# Side-chain changes in a minibinder against a DUF1667 protein

The target was a DUF1667 domain-containing protein from Chloroflexota, and the sequence used may represent one domain of it. The site spanned strands, neighboring loops and a helical segment, and included both nonpolar and charged side chains.

Target sequence: MNTTLICIVCPVSCPCDVEWTQEDGVIKVENNQCKLAFEYVEGELFDPRRMLTTSVPVDGGNWPLVSVKTHVPIPKDQMLEAMKAIEGIRAEAPIKVGDVIVPDLLGTGSDLVATRNVTTV

Starting 67-residue minibinder: SNALDYFLYYFDKYVGHIKDEDDKEDALMMLEHDIYIFMKTRGKKMSEEQMKEAAEEEAKDIYDALQ

A model of the two together, with the target as the first chain:
């Protein structure tokens, strides 16, 4: 299979042409200027991960929502399921930055943590 | 509604220049979910300034999540 990926390891942003298969992984990378592109491309093809951020409703707070994020990236293919899992969650004031709202979201190893304070009314 | 206008304005300001298609999809998914949650909780009072602040912070959070 052939795919073009922009490598973001450094500011050069090489437009890498990648030959790969599911069985053999990354076979060939062209237009890269360094070996770090191989590891980046392999990660993006076989284990892409992203940070997730959203808001969660708050009960009893001076603000009706609290911003949250995953504390580390989660598998990209679990982003939609993660959003659905968060949709039913409510938090209760008071909330401090860094508070774990959902531990180990979807078993990914990433906690969903608050990114702002919400005080009681 | 003013709230939607603020979310779209700040999203374009902080995230509108992203070129990667997968990052664009992730950014739009996060924006749509935040708008959904915001509208669902709209029964609580928010001032115009609070709506602007929420929209800007959300756009920054999405931008940061994509770095």
């Amino acid at each position: 299979m052939n795919t073009t990926l922009i490598c973001i390891v450094c500011p050069v942003s090489c437009p890498c042409d990648v030959e790969w298969t599911q069985e053999d992984g990354v076979i060939k990378v062209e237009n890269n200027q360094c070996k770090l592109a191989f590891e980046y491309v392999e990660g993006e093809l076989f284990d892409p991960r992203r940070m997730l951020t959203t808001s969660v409703p708050v009960d009893g707070g001076n603000w009706p929502l609290v911003s949250v994020k995953t504390h580390v990236p989660i598998p990209k293919d679990q982003m939609l399921e993660a959003m659905k899992a968060i949709e039913g969650i409510r938090a209760e004031a008071p909330i401090k930055v860094g508070d774990v709202i959902v531990p180990d979201l979807l078993g990914t190893g990433s906690d969903l943590v608050a990114t702002r304070n919400v005080t009681t009314v | 509604s003013n709230a939607l206008d603020y979310f779209l304005y700040y999203f374009d300001k902080y995230v509108g220049h992203i070129k990667d298609e997968d990052d664009k999809e992730d950014a739009l998914m996060m924006l749509e979910h935040d708008i959904y949650i915001f509208m669902k909780t709209r029964g609580k009072k928010m001032s115009e300034e609070q709506m602007k602040e929420a929209a800007e912070e959300e756009a920054k959070d999405i931008y940061d999540a994509l770095q």

The binder faced the site with its second and third helices. All structures and outcomes were computed, and none was measured in an experiment. Each variant was made from and compared with the best design so far, called the parent.

## D61N

With D61N, the modelled interface improved, and the change was carried forward. In helix 3, both Asp61 and Asn61 rested against target Thr53, so a neutral amide may suit this spot better than a carboxylate. Elsewhere, binder His33 and Glu53 gained contacts with target Glu87 and Trp63, respectively, while binder Met29 left target Leu80.

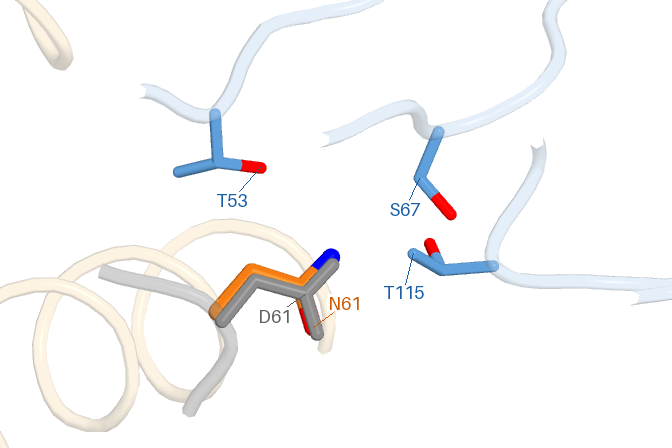
D61N with target Thr53, Ser67 and Thr115, showing the old side chain in gray, the new in orange and target residues in blue. In every panel, a dashed line is a polar contact in that particular model; the discussion ignores those that don't recur across predictions.

## E21P

E21P was strongly disfavored by the calculation. Binder Glu21 had no steady target contact, yet the variant could not be placed reliably. Proline lacks a backbone amide hydrogen and probably disturbed helix 2.

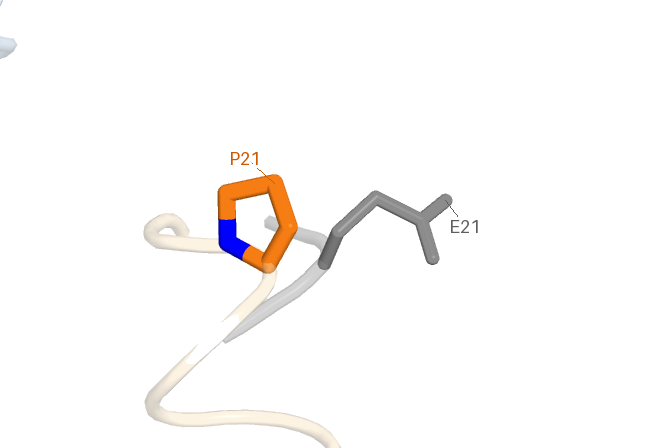
E21P, with no target residue near enough to draw.

## A65S

Predicted affinity fell with A65S. Like alanine, serine near the end of helix 3 lay against target Met51, and no contact was lost. A hydroxyl may be poorly accommodated beside that nonpolar side chain.

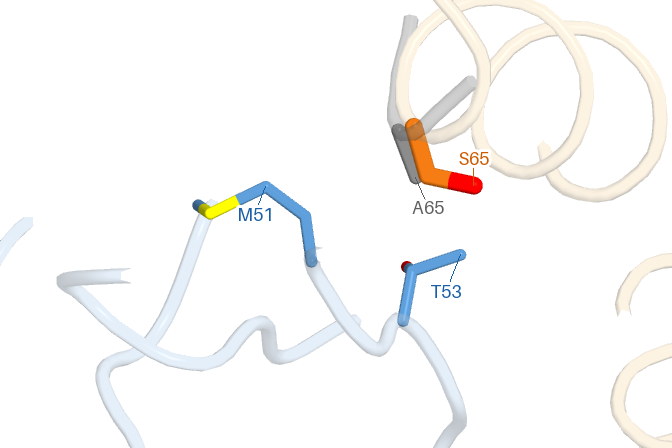
A65S beside target Met51 and Thr53.

## M29V, D34A and A54E

Combining M29V, D34A and A54E was expected to give a much weaker binder. In the parent, Met29 touched target Met79, Asp34 hydrogen-bonded to target Ser55, and Ala54 grazed target Trp63. No dependable binding mode emerged for the variant. Shortening the helix 2 side chains or adding a charge near the tryptophan could each have contributed.

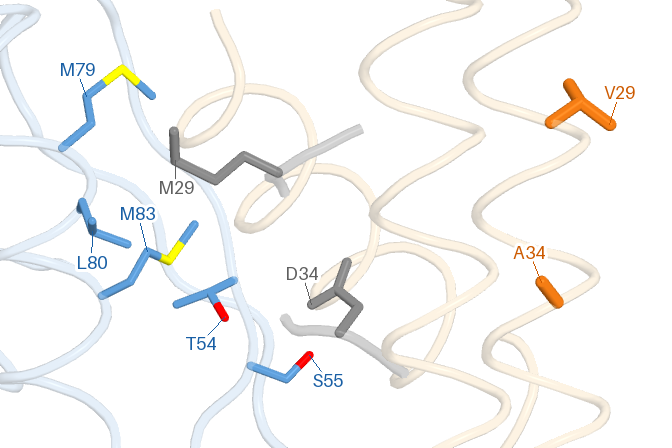
M29V and D34A laid onto the parent's pose, with target Ser55, Met79 and Met83.

## E57Q

The modelled interface deteriorated with E57Q. Glu57 in helix 3 formed a salt bridge with target Arg116, whereas glutamine held no steady contact. Since the two side chains are similar in size, the negative charge was probably what mattered.

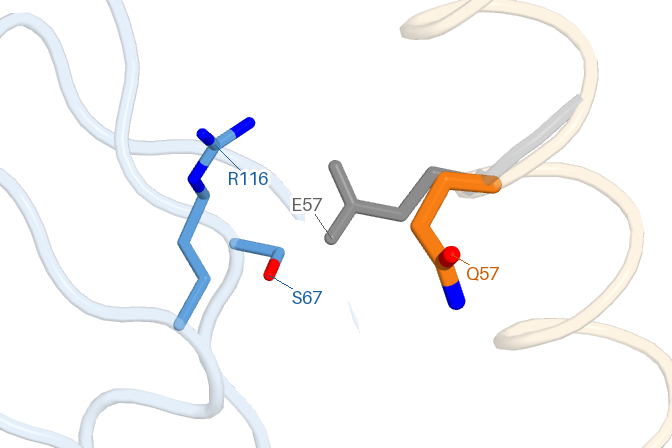
E57Q with target Ser67 and Arg116.

## M30T

M30T sharply lowered predicted affinity. From helix 2, Met30 had reached target Leu52, Thr53 and Met83, and without it the binder's placement became uncertain. Threonine, short, polar and β-branched, presumably could not cover this largely nonpolar patch.

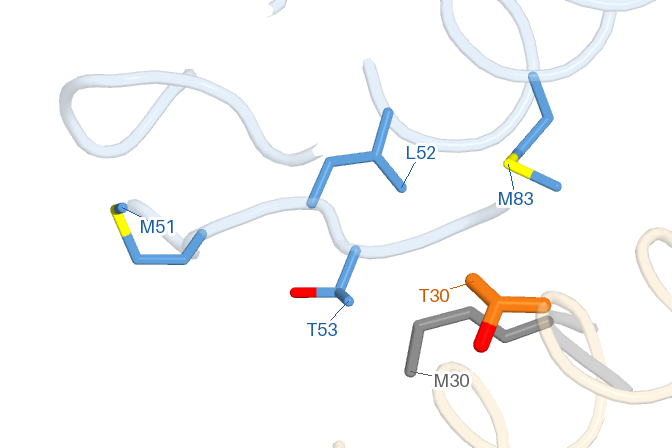
M30T among target Met51, Leu52, Thr53 and Met83.

## A65L

The calculation strongly disfavored A65L. Leucine extended beyond target Met51 to Leu52 and Thr53, but binder Asn61 lost its contact with that threonine, and binder Asp26 lost its salt bridge to target Lys76. The extra bulk appeared to shift the binder, gaining local contacts at the expense of others.

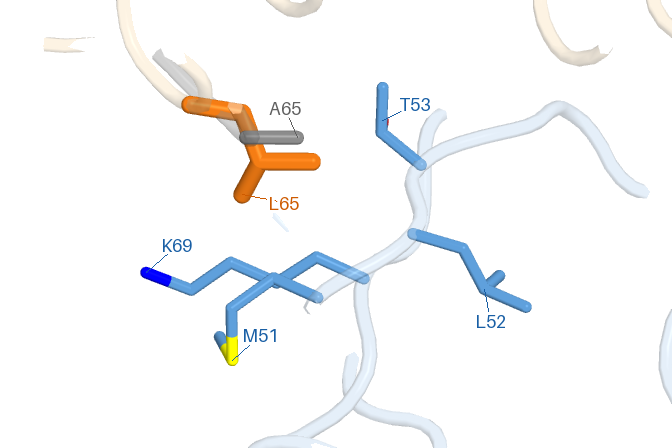
A65L with target Met51, Leu52, Thr53 and Lys69.

## E21K, D34T and Q67S

Predicted affinity rose when E21K, D34T and Q67S were made together, and all three entered the parent. Binder positions 21 and 67 had no steady target contact before or after. In helix 2, Thr34 gave up the aspartate's hydrogen bonds to target Ser55 and only brushed that strand. Meanwhile, binder Met29 gained contacts with target Leu80 and Met83, and binder Ile37 with target Glu87. Helix 2 may have settled more snugly, although no single change could be credited.

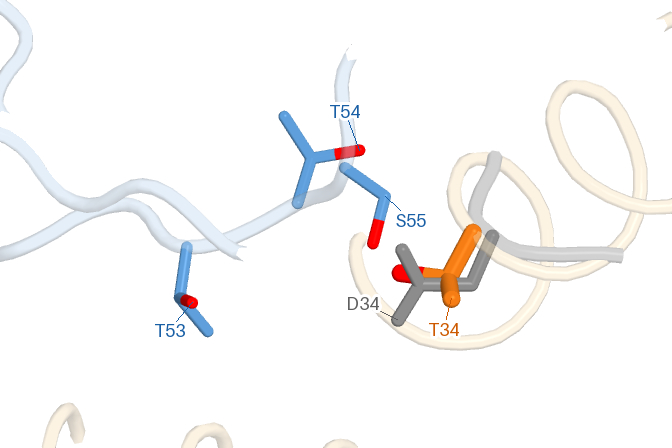
D34T alongside target Thr53, Thr54 and Ser55.

## M30Q, H33F and I37L

The variant carrying M30Q, H33F and I37L was expected to bind far more weakly, and its position on the target was unresolved. In the parent's helix 2, His33 hydrogen-bonded to target Thr54 and the backbone of target Met83, which a phenylalanine side chain cannot do. Glutamine also made binder position 30 polar, and leucine reshaped a side chain that had met target Ser55 and Glu87. Any of these could have been costly.

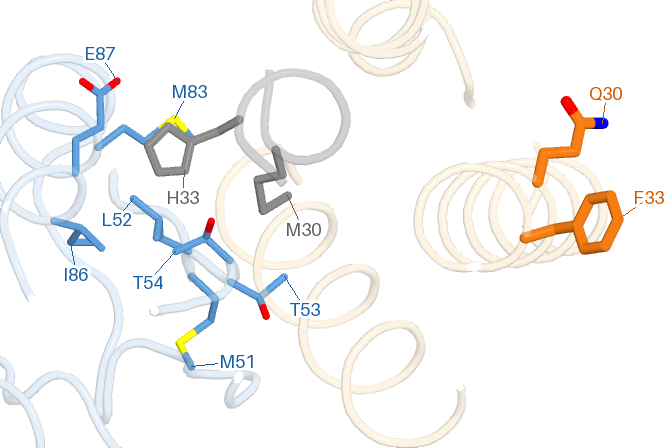
H33F and M30Q superimposed on the parent's pose, with target Leu52, Thr54, Met83 and Glu87.

## D22Y

Predicted affinity dropped steeply with D22Y. Asp22 in helix 2 had made only glancing contact with target Lys76, and the variant yielded no trustworthy complex. Replacing a small acid with a bulky ring near a lysine may be unfavorable, but so light a contact did not explain the size of the loss.

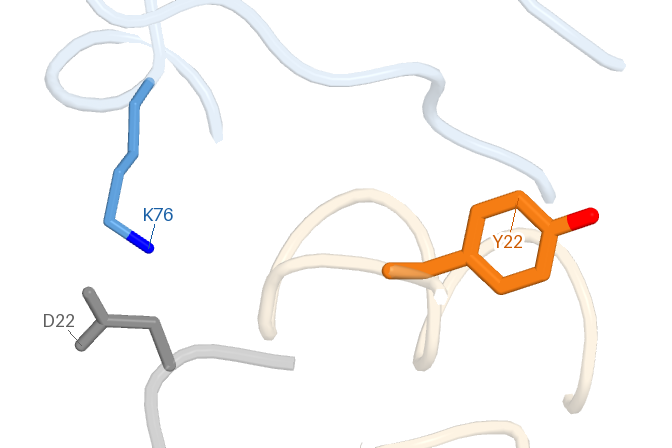
D22Y laid onto the parent's pose near target Lys76.

## Y36K, I37L and E57L

Together, Y36K, I37L and E57L made the modelled interface deteriorate severely. Binder Lys36 lost the tyrosine's contact with target Glu87, and binder Leu37 exchanged that same partner for target Pro57 and Leu65. Binder Leu57 could not bridge to target Arg116, a loss already associated with a poorer result in E57Q. New salt bridges from binder Asp23 to target Arg50 and Lys76 did not compensate.

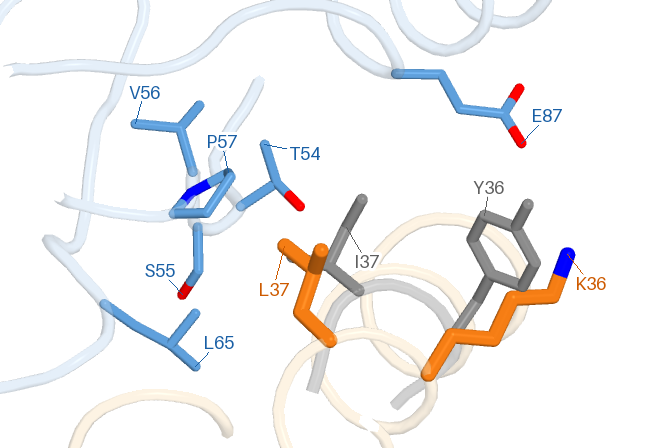
I37L and Y36K with target Ser55, Pro57, Leu65 and Glu87.

## A54F

A54F was favored by the calculation and was retained. Alanine in helix 3 had scarcely reached target Trp63, whereas phenylalanine lay against target Ser55, Trp63 and Leu65, probably filling unused space on a largely hydrophobic surface. The binder also gained a salt bridge from Asp22 to target Lys76, and hydrogen bonds from His33 to target Glu87 and from Thr34 to target Ser55. Binder Thr41 lost contact with target Leu65.

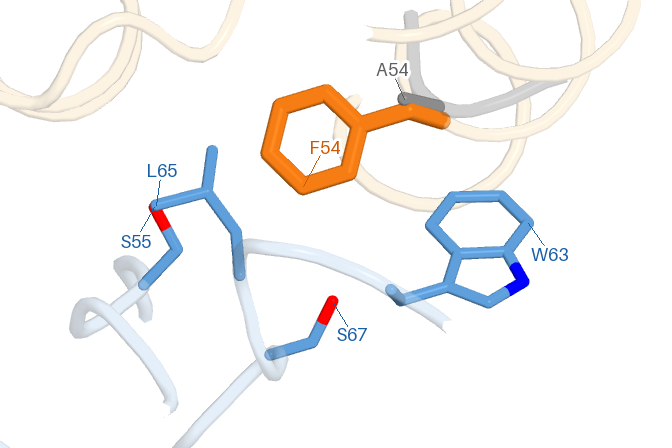
A54F with target Ser55, Trp63, Leu65 and Ser67.

## M29W, H33Q and E57D

The combination of M29W, H33Q and E57D was heavily disfavored, with no reliable bound arrangement. In the parent, Met29 contacted target Met79, Leu80 and Met83, His33 linked target Thr54 and Glu87, and Glu57 paired with target Arg116. Tryptophan may have been too large, glutamine a poor substitute for the ring, or aspartate too short.

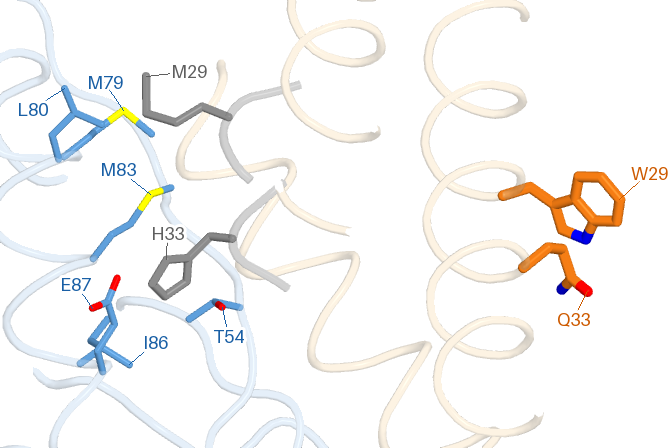
H33Q and M29W overlaid on the parent's pose, with target Thr54, Met79, Met83 and Glu87.

## E32M

E32M left predicted affinity essentially unchanged and was not kept. Neither side chain at this helix 2 position engaged the target steadily. Binder Glu57 lost a hydrogen bond to target Ser67 without evident cost.

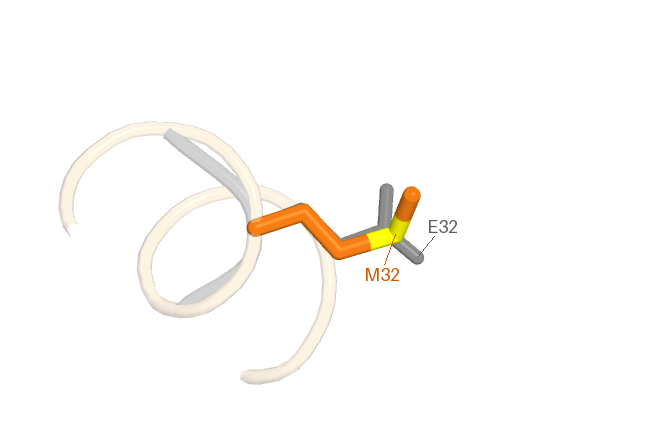
E32M, with no target residue within drawing distance.

## H33Y, E57N and E58H

With H33Y, E57N and E58H, predicted affinity fell sharply. Binder Tyr33 kept only a contact with target Met83, losing the histidine's hydrogen bonds. In helix 3, Asn57 merely skimmed target Arg116, and His58 traded a hydrogen bond to target Ser67 for contact with target Thr54. Binder Met30 also separated from target Met83. The lost polar interactions were a plausible cause, though the changes were not tested separately.

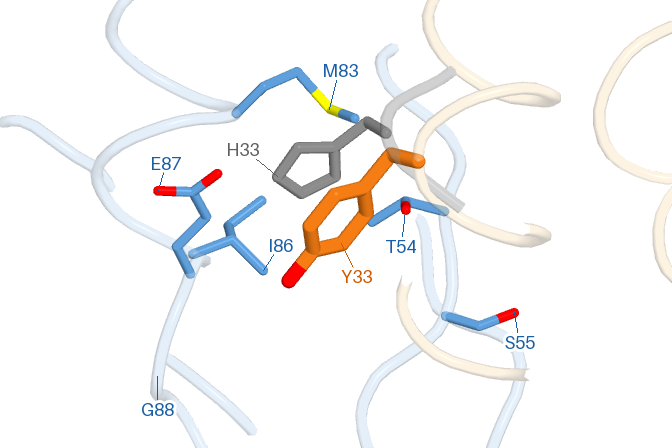
H33Y with target Thr54, Met83, Ile86 and Glu87.

## A65G

The calculation was indifferent to A65G, so the parent kept alanine. Glycine made only marginal contact with target Met51, while binder Glu58 reached target Thr54 and binder Asn61 switched from target Thr53 to a hydrogen bond with target Ser67. Taken with serine and leucine, this suggested that the position tolerates little beyond a methyl group.

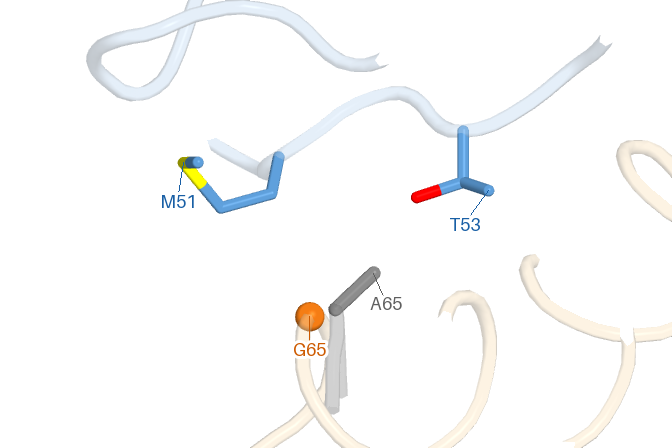
A65G beside target Met51 and Thr53.

## T34D, T41G and E58Q

The modelled interface was about as good with T34D, T41G and E58Q as without them, and none was adopted. Binder Asp34 lost the threonine's hydrogen bond to target Ser55, and binder Gly41 no longer reached target Pro57. Binder Gln58 bonded to the backbone of target Thr54 instead of target Ser67. The effects may have been small or may have offset one another.

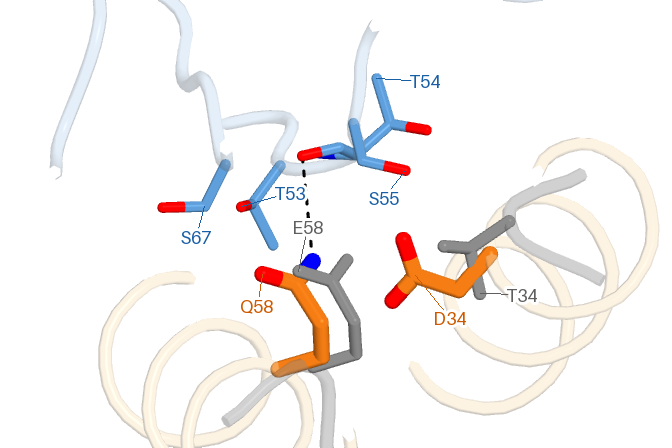
E58Q and T34D with target Thr53, Thr54, Ser55 and Ser67.

## K45E

The K45E variant was expected to be a stronger binder and became the parent. At the end of helix 2, Lys45 had no steady partner, whereas Glu45 rested against target Pro64. Binder Thr34 also gained contact with target Thr54. No new salt bridge appeared despite the charge reversal, so closer packing may account for the gain.

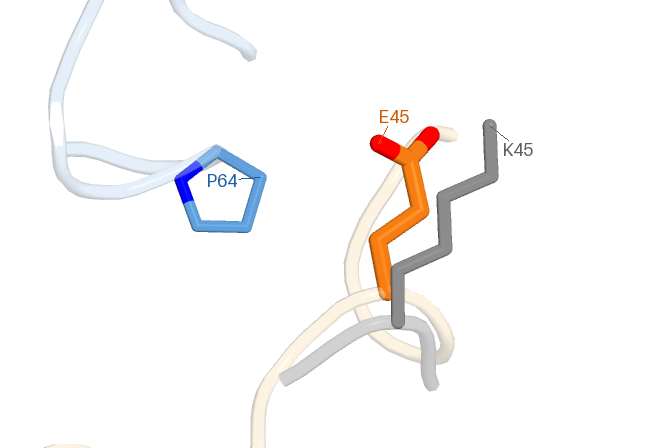
K45E next to target Pro64.

## Q50E

Q50E was disfavored by the calculation. Glutamate in helix 3 stayed against target Trp63 but lost the glutamine's hydrogen bond to the backbone of target Asn62, probably because a carboxylate cannot act as a donor. Binder Thr34 also lost its contacts with target Thr54 and Ser55, and gains elsewhere did not make up the difference.

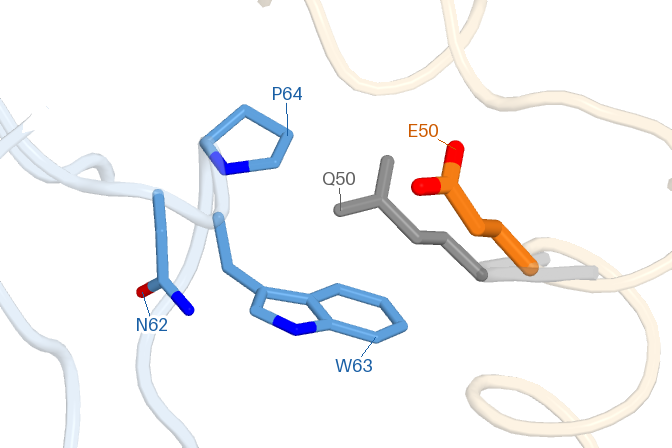
Q50E with target Asn62, Trp63 and Pro64.

## The resulting design and the target's preferences

The best design carried E21K, D34T, K45E, A54F, D61N and Q67S. Its predicted affinity was far higher than that of the starting design, and its interface was modelled with confidence.

Final sequence: SNALDYFLYYFDKYVGHIKDKDDKEDALMMLEHTIYIFMKTRGKEMSEEQMKEFAEEEAKNIYDALS

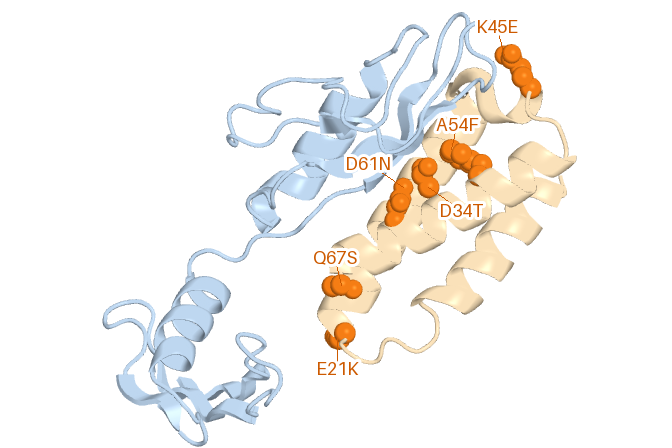
The final complex, with the target in pale blue, the binder in pale orange and side chains that differ from the start as orange spheres.

On binder helix 2, the predictions favored a long nonpolar side chain, Met30, against target Leu52, Thr53 and Met83, with Met29 alongside. His33 combined packing with hydrogen bonds to target Thr54, Glu87 and the Met83 backbone. Every variant that replaced it fared much worse, although each included other changes. Binder Asp22 and Asp26 supplied acids opposite target Lys76 and Arg50, and glutamate was preferred to lysine at position 45.

On helix 3, the predictions favored aromatic Phe54 against target Trp63 and Leu65, and negatively charged Glu57 opposite target Arg116. Neutral amides were preferred to acids at binder positions 50 and 61, and alanine or glycine suited position 65. The calculations argued against proline at binder position 21, tyrosine at 22, a short polar residue at 30, loss of charge at 57, and either a hydroxyl or added bulk at 65.